Designing a minibinder against a B12-binding domain-containing protein

The target is a B12-binding domain-containing protein from Candidatus Taylorbacteria.

Target sequence: MQTKRIACFGRHDGVLGDFDYDSMAMVKTLLREEGMELVELTEKDSHEHVVASREVDAFVFSGSIGSRDHQILRYLIGQNQDPSAEKRRRIAVVLGVASPREIFFHGHWVQELRKYPFTLATYIPLLAVRFVCE

Starting binder: SEEFERELAALLEAFRDASPEERERLGERIRDLVARHFPTLSARRLAKVKYNLQGVVVDDDPRVTVSDIVESIEALARIAQ

Modelled complex:
């Protein structure tokens, strides 16, 4: 079984052990169960280092990300669209919903992301895990 | 469970066409159905599943099957212990 290195971006806001409000925690748990390695970012890691690293095979983003992580997401999407790029790396965006109001907030983002190659936006953590482990 | 999968599919289909008021009631039926089949899920996790499934339906991604949804709920029940 090939071990992949997966970089995960976004807040881990929930109380540990409470998955109701943190889809990213569920994704991380499922990735570890699949035998994947999670790439941990430190404050010393630059966005360019993470994006350029050949040791990162795929990416998972929370739907709740700050401006830095949003810039990384946009860059990776653009990289996958570049016809001269030699490698395509899968990008999953996991949308957490705690109320009906959040469904409308995320709807536009989901529709936009569907247009991009090698990119999945989903409310279902298991589907994100399958997508990046492929 | 094929029975759970069929019942869930019917509720999700009804949710797609429902008014906002009907969606509230259908959301509760979805929660109750999931609770019957996964009694170990906490009330908070059941609410999370309910809202995420409503998002799945509104999103209407043709690549997502009911079987995928069932497997995701099974995974959540396993991990949420």
């Amino acid at each position: 079984m090939q071990t992949k290195r997966i970089a995960c971006f976004g807040r881990h806001d929930g109380v540990l052990g409470d998955f109701d409000y943190d889809s990213m925690a569920m994704v991380k748990t499922l990735l570890r169960e699949e035998g994947m390695e999670l790439v941990e970012l430190t404050e010393k890691d630059s966005h360019e280092h993470v994006v350029a690293s050949r040791e990162v095979d795929a990416f998972v983003f929370s739907g709740s990300i700050g401006s830095r992580d949003h810039q990384i997401l946009r860059y990776l999407i653009g990289q996958n669209q570049d016809p001269s790029a030699e490698k395509r790396r899968r990008i999953a965006v996991v949308l957490g919903v705690a109320s009906p109001r959040e469904i409308f907030f995320h709807g536009h983002w989901v529709q936009e992301l569907r247009k991009y190659p090698f990119t999945l936006a989903t409310y279902i953590p298991l589907l994100a895990v399958r997508f990046v482990c492929e | 469970s094929e029975e759970f999968e069929r019942e869930l599919a019917a509720l999700l289909e009804a949710f797609r066409d429902a008014s906002p008021e009907e969606r509230e009631r259908l959301g509760e039926r979805i929660r109750d159905l999931v609770a019957r089949h996964f009694p170990t899920l906490s009330a908070r996790r059941l609410a999370k599943v309910k809202y995420n499934l409503q998002g799945v339906v509104v999103d209407d991604d043709p690549r997502v099957t009911v079987s995928d949804i069932v497997e995701s709920i099974e995974a959540l029940a396993r991990i949420a212990q």

All structures and effects on binding are computed, and none has been tested experimentally.

The first design puts D60M+D68K into the starting binder, our reference until something beats it. Binder loop residue Asp60 has no lasting contact, while Asp68 on helix 4 lies against target Leu127 and forms a salt bridge with Arg130. In this model, the pair appears to leave the binder worse at binding. No reliable pose emerges, but placing lysine beside an arginine plausibly turns attraction into repulsion.

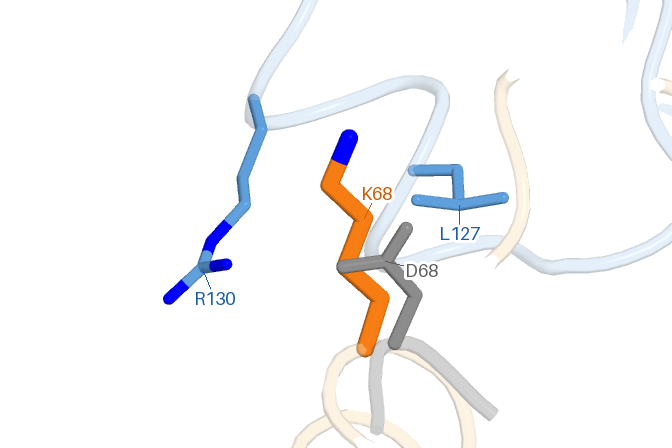
D68K beside target Leu127 and Arg130, with the old side chain gray, the new one orange and target residues blue. Throughout, dashed lines are the polar contacts of just the one model drawn; a bond that most other predictions lack is treated as absent in the text.

R44K+D61N+R63L changes Arg44 on helix 3, which pairs with target Asp18 and touches Tyr21, and loop residues Asp61 and Arg63, respectively salt-bridged to and near target Arg114. Versus the reference, this variant is predicted to be the weaker binder. Its placement is uncertain; disturbed salt bridges may outweigh any relief from separating like charges.

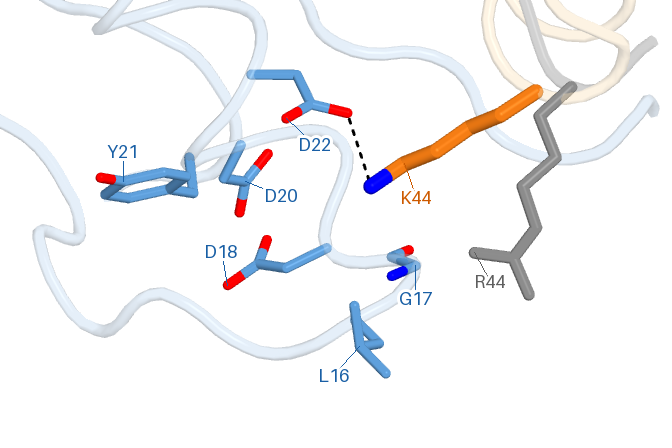
R44K near target Asp18, Asp20 and Tyr21.

I79H replaces a helix 4 isoleucine nestled against target Met26, Thr29 and Leu30. Its predicted effect is to weaken binding. Histidine keeps only Thr29, suggesting that a polar ring suits this largely hydrophobic patch poorly.

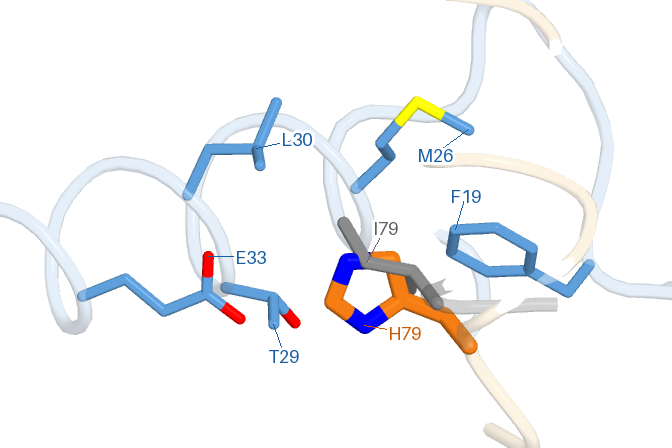
I79H beside target Met26, Thr29 and Leu30.

V56F enlarges a helix 3 valine resting on target Tyr123 and Ile124. With it, computed binding comes out weaker than for the reference. Phenylalanine retains only Ile124, and binder Asp59 also loses target Tyr123, so the ring probably crowds this loop.

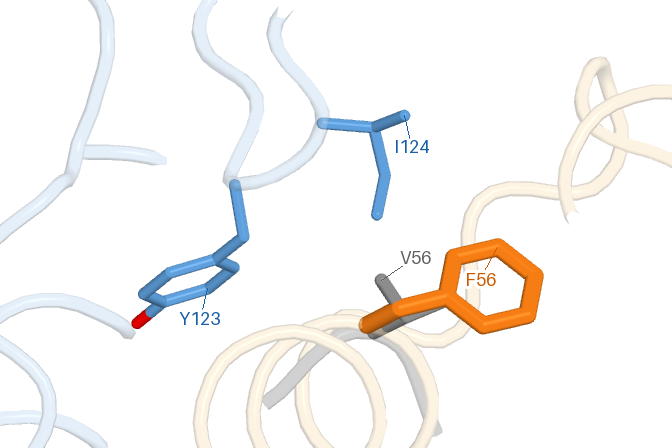
V56F beside target Tyr123 and Ile124.

V64I lengthens a binder loop residue that touches target Leu127. Compared with the reference, this design shows a predicted loss of affinity. Isoleucine still touches Leu127, so the contacts leave the loss unexplained.

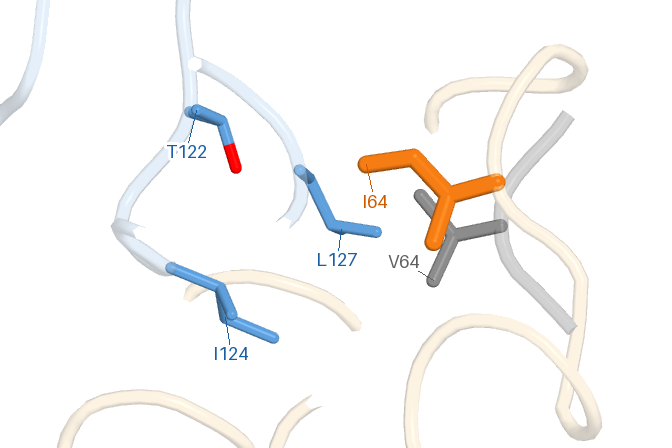
V64I near target Ile124 and Leu127.

Y51R+G55V alters helix 3, where Tyr51 lies along the target loop from Val97 to Pro100 and Gly55 grazes target Ile103 and Tyr123. With these mutations, the modeled complex strengthens, and this design becomes the reference. Val55 now sits against Ile103 and Tyr123, while Arg51 only brushes the target and binder Val64 leaves target Leu127. Filling the space above glycine with a hydrophobic group is a likely benefit, though neither mutation is tested alone.

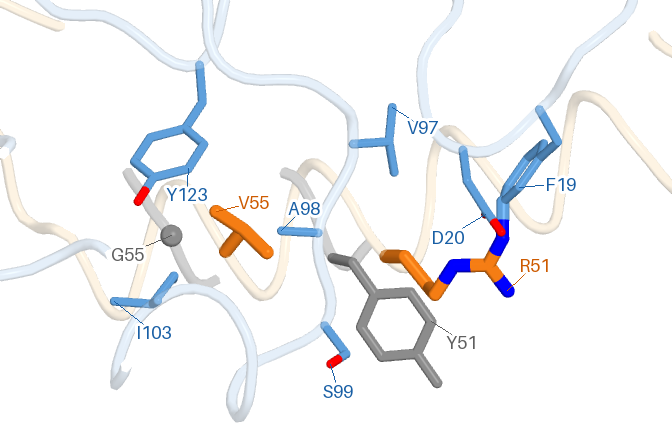
Y51R+G55V near target Val97, Ala98, Ile103 and Tyr123.

V55A+R78Q trims that valine and replaces Arg78 on helix 4, the salt-bridge partner of target Glu33. In this model, the binder appears worse at binding. Ala55 still reaches target Ile103 and Tyr123, but Gln78 has no steady partner and nearby helix 4 contacts shift. The lost charge pair, the smaller side chain or both could be responsible.

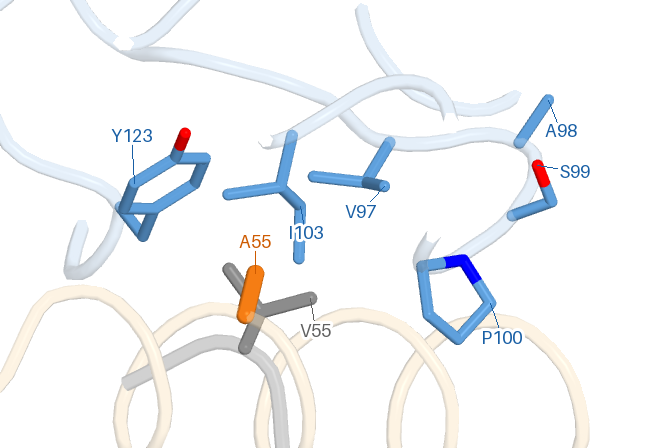
V55A beside target Val97, Ile103 and Tyr123.

D59E+I69V changes Asp59 on helix 3, which pairs with target Arg114 and leans on Tyr123, and Ile69 on helix 4, which skims target Ile124. Versus the reference, this variant is predicted to bind far more weakly. It cannot be placed reliably. Glutamate preserves the charge, so its extra length may matter, or the smaller valine may loosen the binder's own packing.

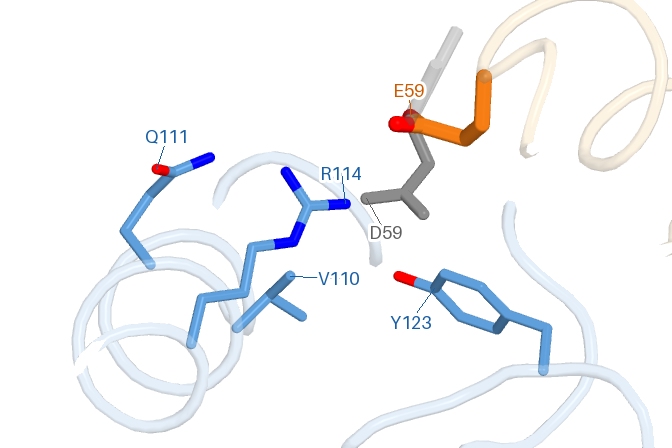
D59E near target Arg114 and Tyr123.

R45W replaces a helix 3 arginine with no persistent target contact in the current reference. Its computed effect is to weaken binding sharply. Tryptophan reaches target Asp22, but binder Asp59 and Asp61 lose their salt bridges to target Arg114. Accommodating the bulky ring may shift the binder enough to disengage the far end of the helix.

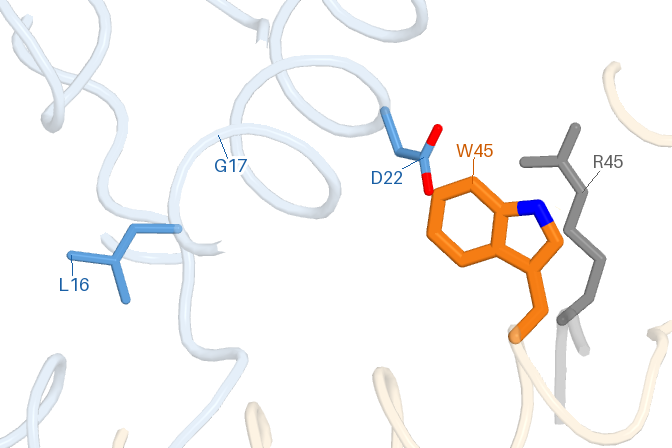
R45W near target Leu16, Gly17 and Asp22.

E71F removes a helix 4 glutamate paired with target Arg130. Predicted binding comes out far weaker than for the reference. Phenylalanine meets target Leu126, and the helix gains contacts with target Met26 and Asp22 while binder Ile79 loses target Leu30. The added packing apparently cannot replace the salt bridge.

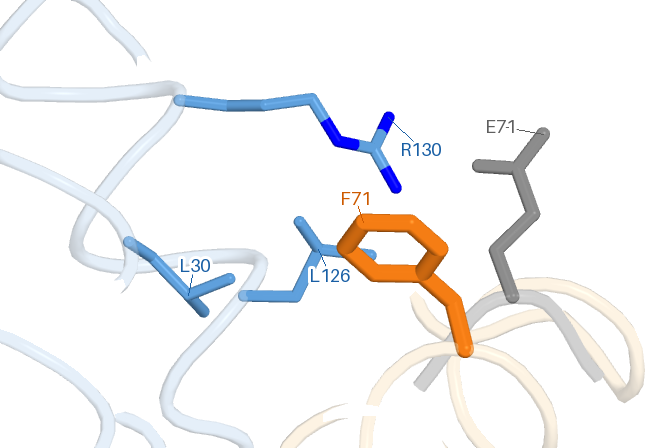
E71F near target Leu30, Leu126 and Arg130.

K48Y changes a helix 3 lysine lying against target Phe19. Compared with the reference, this binder shows a predicted gain in affinity and is carried forward. Tyrosine keeps Phe19, adds target Asp22 and hydrogen-bonds to target Ser23, while binder Ile79 regains target Met26. An aromatic ring with a polar tip seems well matched to this mixed surface.

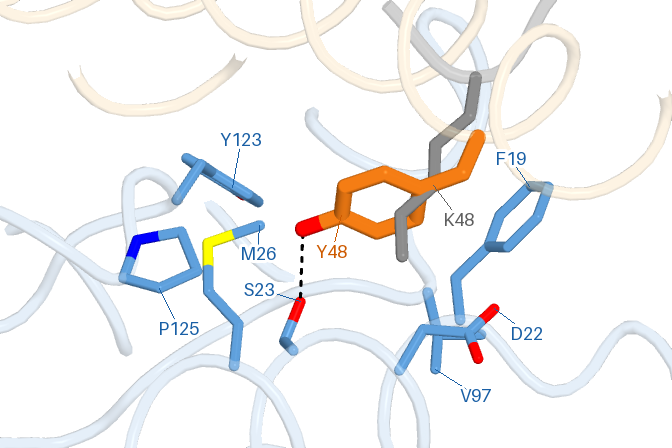
K48Y among target Phe19, Asp22, Ser23 and Met26.

A75M extends a helix 4 alanine that scarcely reaches target Met26 and Leu30. Owing to this mutation, the modeled complex weakens greatly. Methionine contacts target Leu30 and Leu126, and binder Tyr48 gains target Met26. These gains do not explain the result, though crowding is possible.

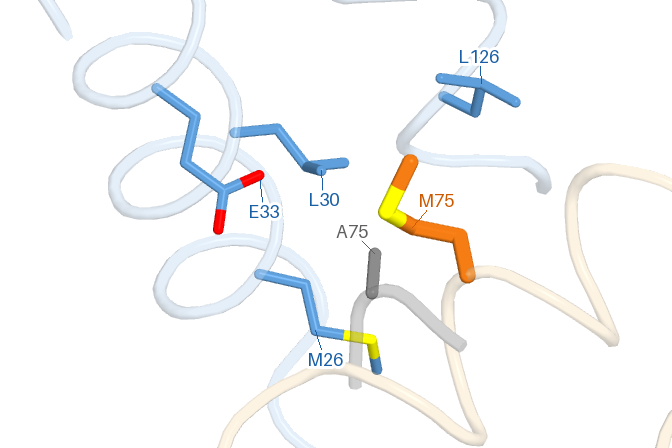
A75M near target Met26, Leu30 and Leu126.

S42D+N52L changes binder Ser42, a loop residue without a regular target partner, and Asn52 on helix 3, which currently hydrogen-bonds to the backbone of target Tyr123. In this model, the pair appears to improve binding, and it becomes the reference. Asp42 remains unengaged, while Leu52 settles against target Val97 and Tyr123; binder Ile79 loses target Met26. Hydrophobic packing may more than repay the lost hydrogen bond, although Asp42 could contribute indirectly.

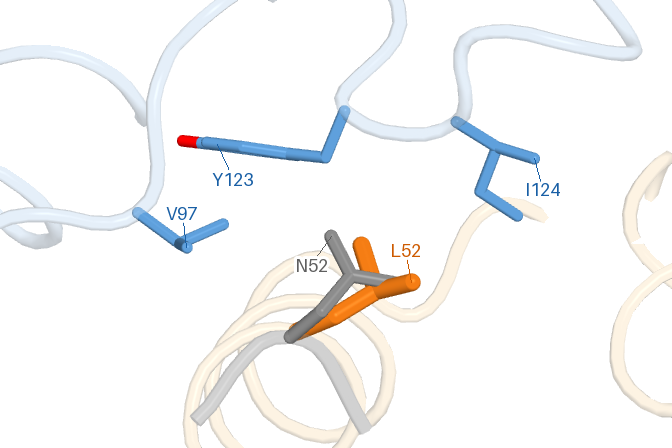
N52L beside target Val97, Tyr123 and Ile124.

A47E replaces a helix 3 alanine in glancing contact with target Phe19. The variant is predicted to bind about as well as the reference, which stays unchanged. Glutamate lies more fully against Phe19, apparently to little net benefit.

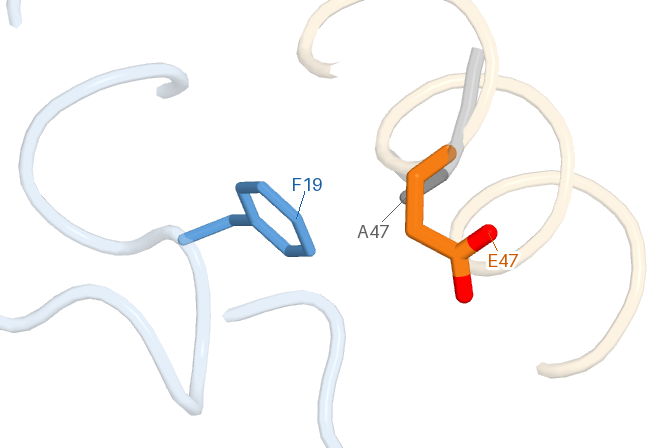
A47E beside target Phe19.

E28D+E71D+S72A changes Glu28 on helix 2, which has no sustained target contact, and two helix 4 residues: Glu71, paired with target Arg130, and Ser72, just touching target Met26, Ile124 and Leu126. Computed binding comes out stronger, and all three are kept. Asp71 retains the salt bridge and also nestles against Arg130, while Ala72 rests on Leu126. Binder Tyr48 trades target Asp22 and Ser23 for Tyr21 and Met26, binder Arg51 gains target Leu16, and binder Arg44 loses a salt bridge to target Asp22. Smaller side chains may let helix 4 sit closer, but their contributions cannot be separated.

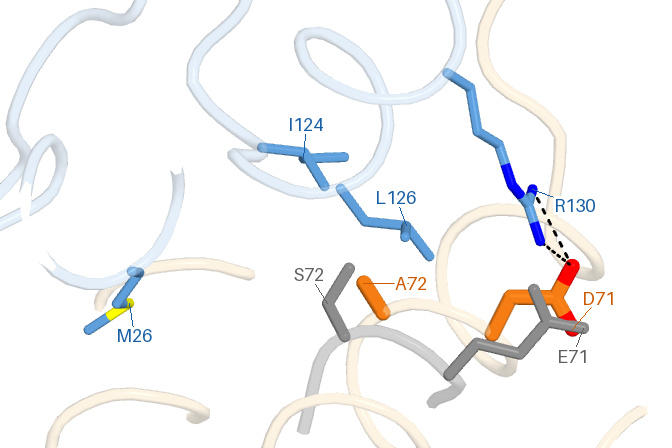
E71D+S72A near target Met26, Leu126 and Arg130.

I79V shortens the helix 4 isoleucine, which now contacts only target Thr29. This design shows essentially no change in predicted affinity, so the reference stands. Valine touches target Met26 and Thr29, while binder Tyr48 loses Met26. A smaller branched hydrophobic residue seems adequate here.

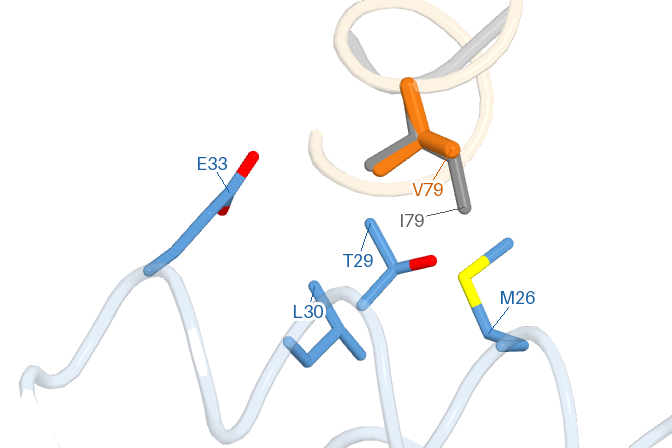
I79V beside target Met26 and Thr29.

L52I+I79P alters binder Leu52, resting on target Tyr123, and binder Ile79, resting on target Thr29. Owing to the pair, the modeled complex weakens greatly. Ile52 merely grazes target Tyr123 and Ile124, Pro79 has no stable contact, and contacts along helix 3 rearrange. Proline may disrupt the end of helix 4, and isoleucine's branching near the backbone may fit less well than leucine's.

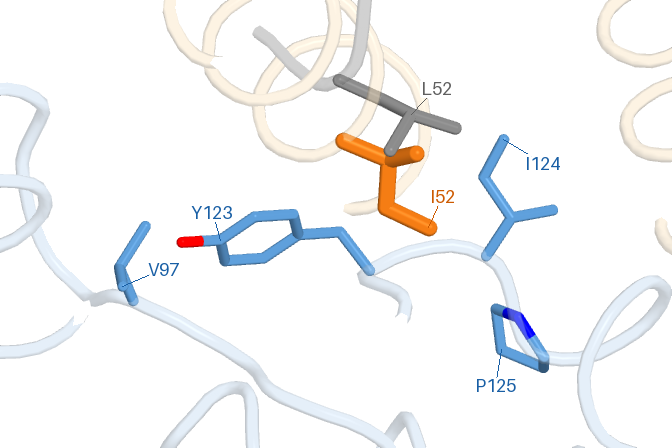
L52I near target Val97, Tyr123 and Ile124.

The best design therefore carries E28D+S42D+K48Y+Y51R+N52L+G55V+E71D+S72A. It is predicted to bind far better than the starting binder, with a confidently modeled interface.

Final binder: SEEFERELAALLEAFRDASPEERERLGDRIRDLVARHFPTLDARRLAYVKRLLQVVVVDDDPRVTVSDIVDAIEALARIAQ

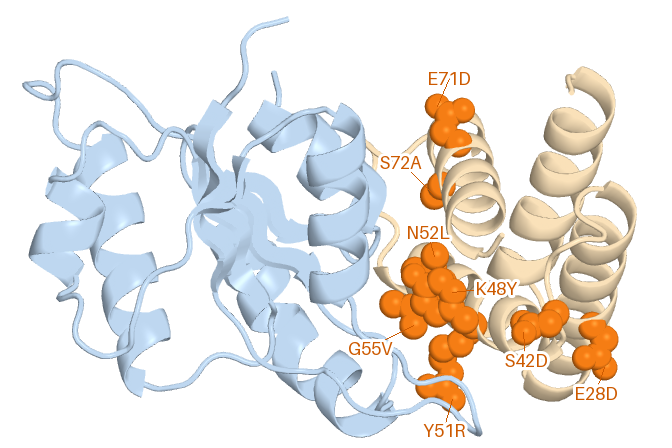
The final complex, with the target pale blue, the binder pale orange and side chains that differ from the start as orange spheres.

The predictions favor a binder whose helix 3 presents closely fitted hydrophobic side chains to the target's loops: tyrosine at 48 against target Phe19, Tyr21, Met26 and Val97, and leucine at 52 with valines at 55 and 56 across target Val97, Ile103, Tyr123 and Ile124. Binder Arg51 adds hydrogen bonds to the backbone of target Val97 and Ala98. Around this patch, they favor complementary charges, with binder Asp59 and Asp61 facing target Arg114, binder Asp68 and Asp71 facing target Arg130, and binder Arg78 facing target Glu33. Helix 4 does best with alanine at 72 and 75 and isoleucine or valine at 79, and the preceding loop with valine at 64. Several of these preferences rest on mutations made together.

The models argue against removing the charges that meet target Arg114 and Arg130, introducing bulky hydrophobic residues at binder positions 45, 56, 71 or 75, and placing histidine, or probably proline, at 79. Extra contacts are not enough to improve predicted binding, especially when they cost the salt bridges to those arginines.